The target was a DUF192 domain-containing protein, or possibly a single domain of one, with this sequence: MARRRWRDGRGTLGVPGGTGARGTTVPLEIAASYRARTRGLLGRTSLDGAMLLSPANSVHTFGMRIPIDVAYLDRRLTVLSVRTMRPGRLGLPRPRARHVLEAEAGAMAGWGVRAGVRVELTANG

The starting binder was a 115-residue nanobody: QLQLVESGGGLVQAGGSMRLSCAASRNIDIKYMGWHRQAPGKQRELVAKIVDGRTSYADSVKGRFTISRDNTKNTVYLQMNSLKVEDTAVYYCAAVPRGFQLSYWGQGTQVTVSS

The predicted pose of the binder on its target:
């Protein structure tokens, strides 16, 4: 069974619904190339939606201007953990993580992204 | 893909010395290289780092440990002197290339200090 290969671009993050029965969809920026994954959110002051770094299992926030939420995903897109990271921190690696989602601090809680949730990632191109 | 290869761990008597090495698999511009450790039942903690040529150390190791870097080989070293039983831990190398948000970690090397 072939694993999905991501390409740089845009897409949609889908989060299954809880209260209210409907899921949440947010804009997704996909960073799959070496260059895009290496840059990530460095230097940014805002992000509309989420950014996917794939493959990835750890990030840092040195040189970041804002705190961010970091969700670690396994190969089945199940959330292993979510952390809010202040600037200037070196994140610990997650051995089972294959993907990292990033967002502005607090956003993932608002979308219902938490440990055990299986998210949906769709590329627009 | 950047890989970090640690070496130099093992068993040593208290008061002894040991040198750890960590080599990066690619010759790229690396801003941060450092050593962290995790003792049984404890969280991983910073031991020593070099960031753009500036060194810093955890208080518990100042004066006993020295971090150094061979920029031509992208290799970082940790010289550990006057070792104590409390230094027993798995030691991990970490690296952050310049302009990267991804951080890279080695598999760890065990250091055991016997009394």

The site on the target combined helical residues (Tyr34, Arg37, Thr38), strand residues such as Glu102, and loops carrying Gly40 to Leu42, Ser58 to Phe62 and Leu90 to Pro93. Numbering is sequential along each chain and follows no antibody scheme. All structures and binding effects described here were inferred by computation, and none was observed experimentally.

## Mutant 1: Q101N and S103K

These CDR3 substitutions shortened an amide and added a positive charge. The original residues' contacts were unknown, since the starting design had no reliable pose. The mutant was predicted to bind less avidly than the start. It could not be placed reliably either, leaving the loss unexplained.

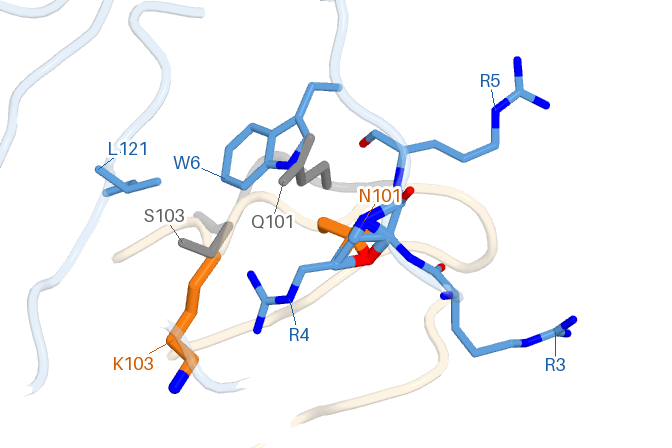
Q101N and S103K, with the old binder overlaid on the new pose, old side chains gray, new ones orange, and target Arg3 to Trp6 and Leu121 blue. Only one of the repeated predictions is pictured each time, with dashes for its possible hydrogen bonds; the text counts only contacts that most of the models share.

## Mutant 2: Q101Y and S103D

The same positions of the starting design received an aromatic ring and an acid. The predicted affinity trailed that of the start, and no trustworthy pose emerged to show why.

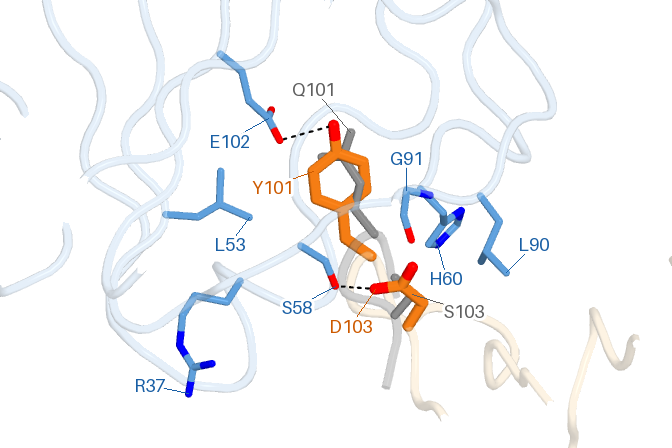
Q101Y and S103D with target Arg37, Ser58, His60 and Glu102.

## Mutant 3: Q101I and S103Y

Both polar side chains gave way to more hydrophobic ones. The binder ended up binding worse in the prediction, its position on the target still uncertain.

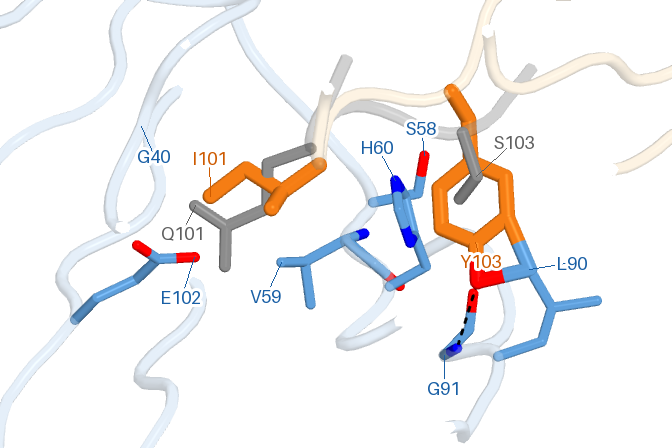
Q101I and S103Y with target Gly40, Ser58, His60 and Glu102.

## Mutant 4: G99P and L102G

Proline restricts a backbone and glycine frees it, so this pair probably redistributed flexibility in CDR3. Introducing it gave looser predicted binding than the start, again without dependable contacts to interpret.

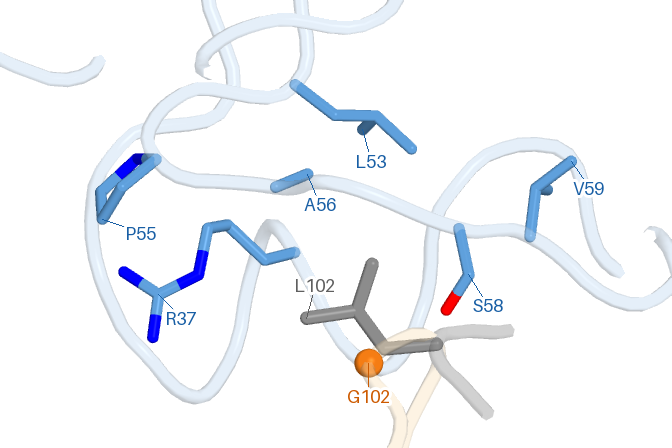
L102G with target Arg37, Leu53, Ala56 and Val59.

## Mutant 5: F100Y and S103A

One substitution added a hydroxyl to CDR3 and the other removed one. This binder was expected to bind about as avidly as the start. Its pose remained unresolved, and the starting design was retained.

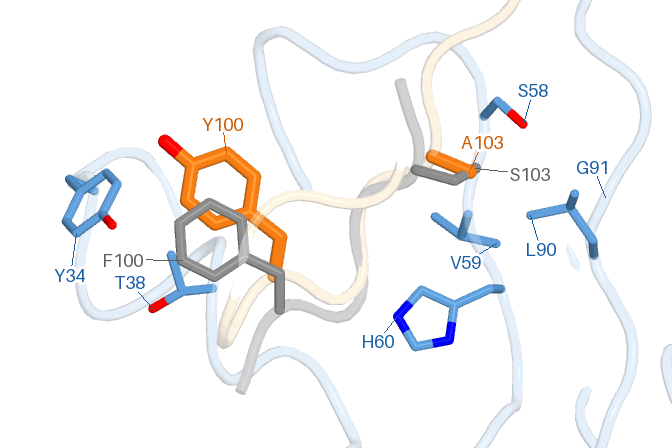
F100Y and S103A with target Tyr34, Thr38, Ser58 and His60.

## Mutant 6: V51L and S103A

S103A was now paired with a longer hydrophobic side chain in CDR2. The predicted affinity far exceeded that of the start, making this the best design so far.

A well-defined pose appeared. Binder Leu51 rested on target Phe62, while binder Ala103 lay against target Ser58, their backbones hydrogen bonded. Leucine's longer reach toward the aromatic ring may have helped settle the complex. S103A had brought no gain alongside F100Y, but neither substitution was tested alone, and both were carried forward.

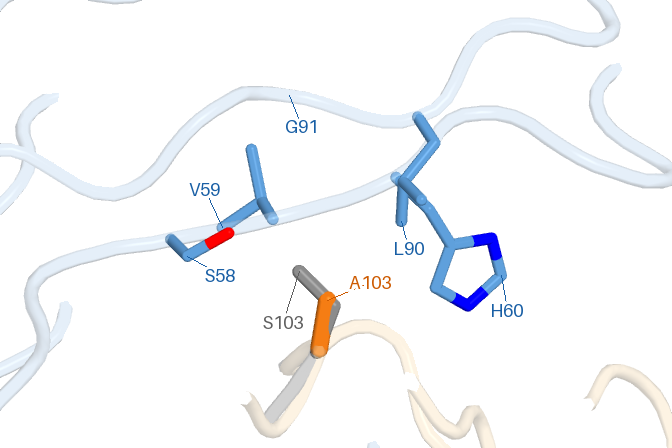
S103A with target Ser58, Val59, His60, Leu90 and Gly91.

## Mutant 7: Q101M and A103N

Binder Gln101 had formed backbone hydrogen bonds with target Thr38 and His60, nestled against Gly40 to Leu42, and hydrogen bonded to the target's Leu41 backbone and Glu102. Binder Ala103 had paired with target Ser58. With both replaced, modelled binding ended up far worse than for the best design so far.

The defined pose was lost. Methionine cannot reproduce an amide's hydrogen bonding, and asparagine may have crowded the backbone pairing.

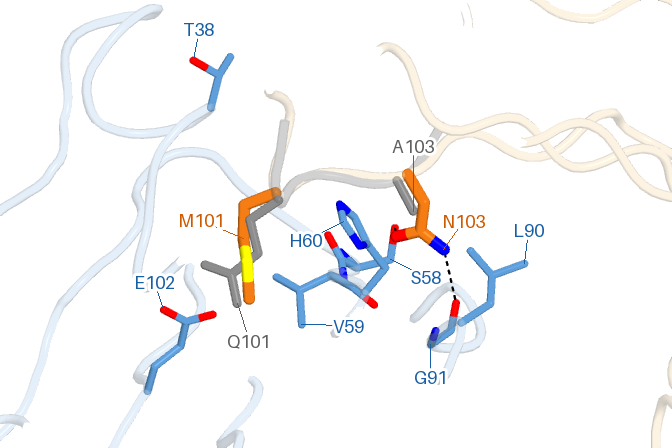
Q101M and A103N with target Thr38, Ser58, His60 and Glu102.

## Mutant 8: G99E and L102D

Binder Gly99 had only grazed target Thr38, Arg39 and Leu42, whereas binder Leu102 had leaned on Arg37 and Thr38. Introducing acids at both positions loosened predicted binding relative to mutant 6.

Binder Glu99 made only glancing contact. Asp102 formed a salt bridge with target Arg37 but lost the packing against Thr38. The charge pair probably did not repay the loss of nonpolar contact and the cost of stripping water from an acid.

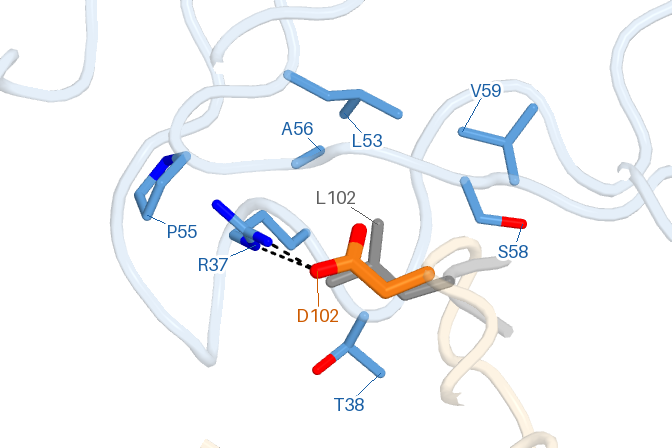
L102D with target Arg37, Thr38, Leu53 and Val59.

## Mutant 9: Y32L and F100L

Leucines replaced CDR1 Tyr32, which had contacted target Phe62 and Leu90, and CDR3 Phe100, which had lain against target Tyr34 and Thr38. The mutant was predicted to bind far less avidly than the best design so far.

No reliable pose remained. Leucine may have covered these surfaces less well than a flat ring, though either substitution could have been responsible.

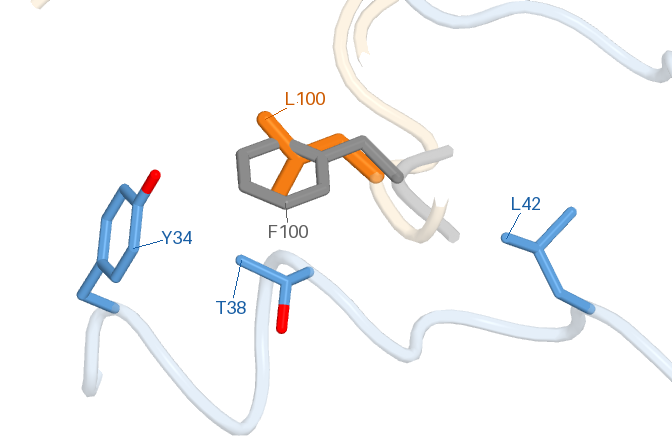
F100L with target Tyr34, Thr38 and Leu42.

## Mutant 10: L51E and A103T

Binder Leu51, which had touched target Phe62, became an acid, and binder Ala103, beside target Ser58, became branched. The computed affinity trailed far behind that of mutant 6.

The binder's placement became uncertain. A carboxylate likely suited the nonpolar ring poorly, and threonine may have hindered the close approach of the backbones.

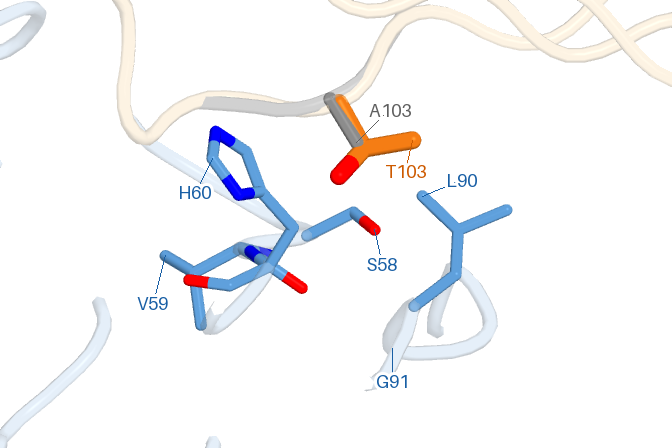
A103T with target Ser58, Val59, His60, Leu90 and Gly91.

## Mutant 11: Y32F and Q101T

Binder Tyr32, next to target Phe62 and Leu90, lost its hydroxyl. Binder Gln101, which had reached target Leu41 and Glu102, became a shorter polar residue. Predicted binding ended up far worse than for the best design so far.

There was no dependable pose. Threonine was probably too short to replace glutamine's hydrogen bonds, although a role for the tyrosine hydroxyl could not be excluded.

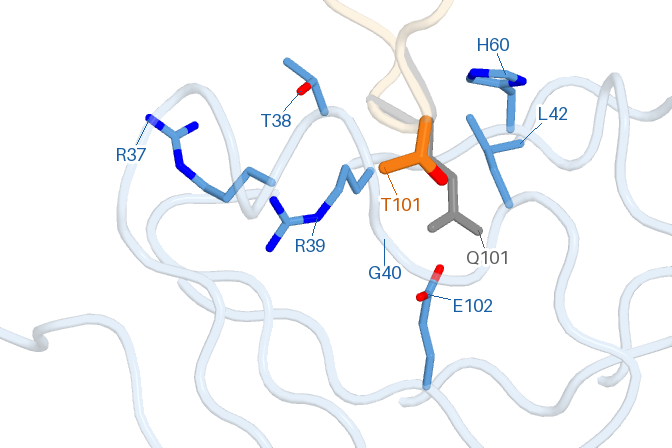
Q101T with target Thr38, Gly40, Leu42, His60 and Glu102.

## Mutant 12: K31T and F100G

CDR1 Lys31 had lain against target Phe62, and binder Phe100 against target Tyr34 and Thr38. Introducing smaller residues gave looser computed binding than mutant 6.

Binder Thr31 made no lasting contact, and Gly100 kept only the backbone hydrogen bond to target His60. Lost packing at either position, or a more mobile CDR3, could explain the decline.

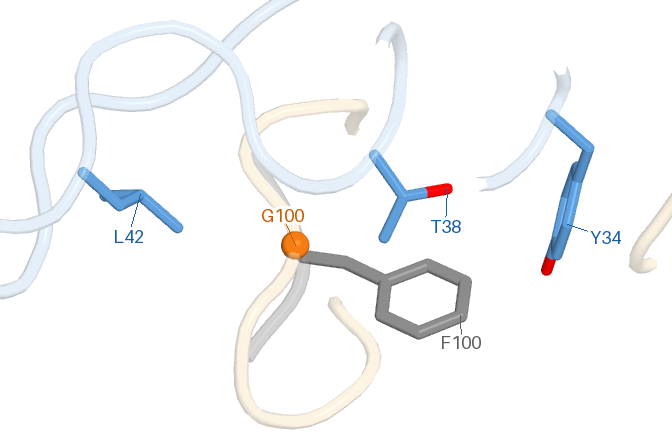
F100G with target Tyr34, Thr38 and Leu42.

## Mutant 13: R98V and F100N

In CDR3, Arg98 had lacked a steady partner, while Phe100 had covered target Tyr34 and Thr38. The binder with valine and asparagine there was predicted to bind more avidly than mutant 6, and became the best design so far.

Binder Val98 also lacked a steady contact. Asn100 gave up target Tyr34 but kept the Thr38 packing and the backbone hydrogen bond to His60, and framework Arg44 gained contact with target Pro93. A ring at position 100 was thus dispensable here. The contacts did not clearly explain the gain, though shedding a positive charge may have helped at an arginine-bearing site.

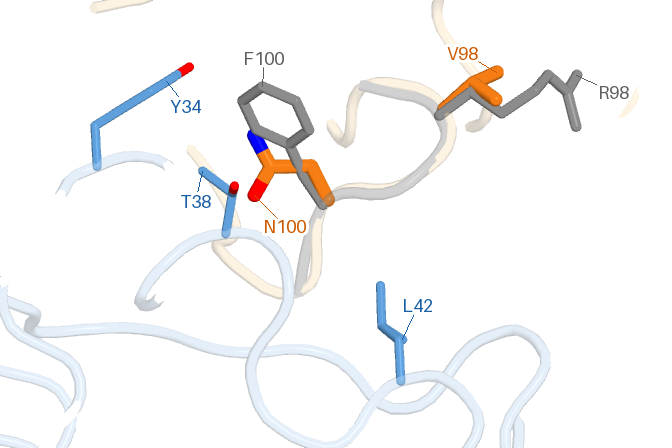
R98V and F100N with target Tyr34, Thr38 and Leu42.

## Mutant 14: N100Y and L102F

Aromatic rings replaced binder Asn100, on target Thr38, and binder Leu102, on Arg37 and Thr38. The predicted affinity fell far short of that of mutant 13.

The pose was no longer well defined. Since position 100 had accommodated a ring before, crowding by Phe102 was the likelier cause, though it was not isolated.

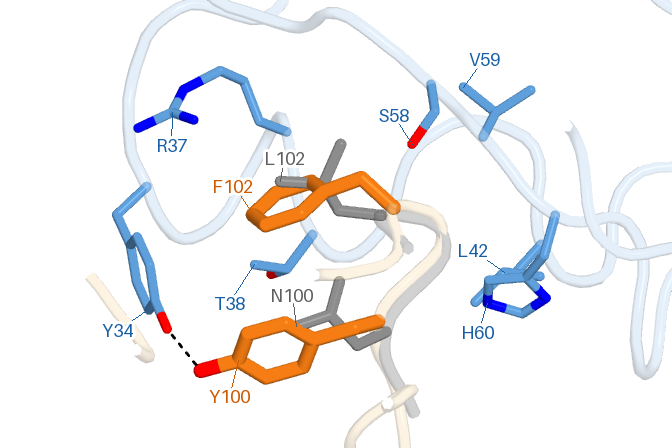
N100Y and L102F with target Tyr34, Arg37, Thr38 and Val59.

## Mutant 15: Y32I and A103F

Binder Tyr32 had rested on target Phe62 and Leu90, and binder Ala103 had fitted against Ser58 and Val59. After substitution, modelled binding ended up far worse than for the best design so far.

The binder could not be placed with confidence. Phenylalanine may have forced the paired backbones apart, and isoleucine may have filled the tyrosine's space poorly.

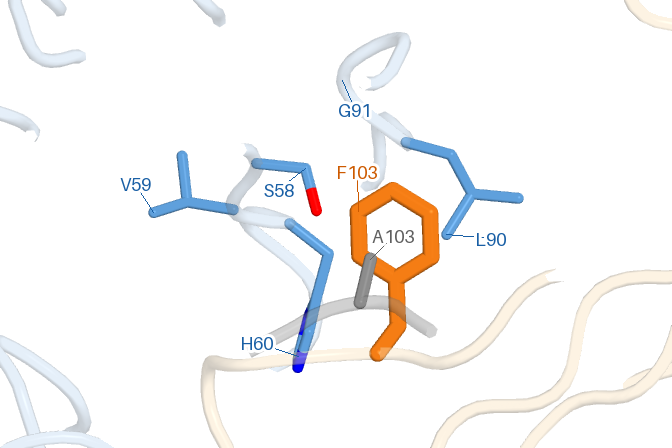
A103F with target Ser58, Val59, His60, Leu90 and Gly91.

## Mutant 16: V96A and P97I

Near the start of CDR3, Val96 had contacted target His60 and Phe62, and Pro97 had no persistent partner. Introducing alanine and isoleucine gave tighter predicted binding than mutant 13, and both were kept.

Binder Ala96 retained valine's partners, and Ile97 just brushed target His60. Binder Arg26 gained a hydrogen bond to target Tyr34, and Gln101 gained packing against target Val59. Binder Arg44 left target Pro93, and binder Trp105 lost a hydrogen bond to Ser58. These scattered changes suggested that a smaller side chain, release of the proline constraint, or both had let the binder reseat itself.

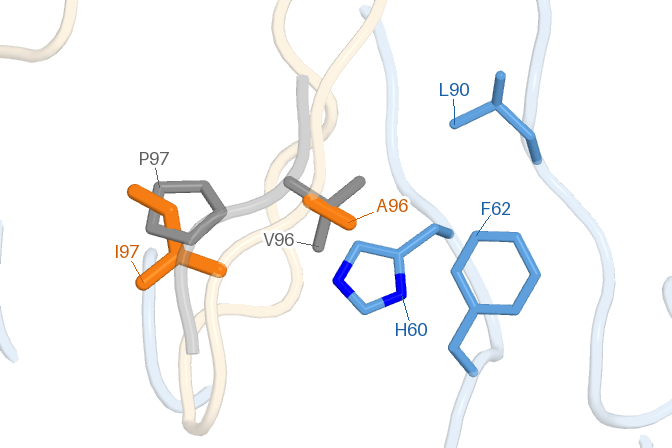
V96A and P97I with target His60, Phe62 and Leu90.

## The final design

The best design overall was mutant 16, carrying V51L, V96A, P97I, R98V, F100N and S103A: QLQLVESGGGLVQAGGSMRLSCAASRNIDIKYMGWHRQAPGKQRELVAKILDGRTSYADSVKGRFTISRDNTKNTVYLQMNSLKVEDTAVYYCAAAIVGNQLAYWGQGTQVTVSS

It had a confidently modelled interface and was predicted to bind far better than the start.

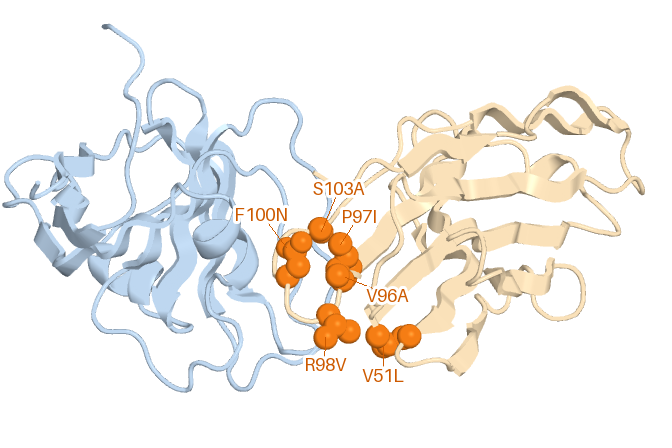
The final complex, with the target pale blue, the binder pale orange and side chains that differ from the start as orange spheres.

## What the target wanted from a binder

The predictions favored a CDR3 whose residues 100 to 103 formed backbone hydrogen bonds with target Thr38, Ser58 and His60. They preferred glutamine at binder position 101, reaching the target's Leu41 backbone and Glu102, leucine at 102 against the helix, and a small alanine at 103. Asparagine sufficed at 100, and alanine, isoleucine and valine were favored at 96 to 98.

They also favored nonpolar cover for target Phe62, supplied by binder Lys31, Tyr32, Leu51 and Ala96. Framework His36, Arg44 and Trp105 packed against the target loop from Leu90 to Pro93, and binder Arg26 hydrogen bonded to target Tyr34.

Predicted binding fell in every mutant that replaced binder Tyr32 or Gln101, put anything larger than serine at 103, placed an acid at 51, or exchanged Leu102 for glycine, aspartate or phenylalanine. Because substitutions always came in pairs, these preferences for individual positions remained inferences.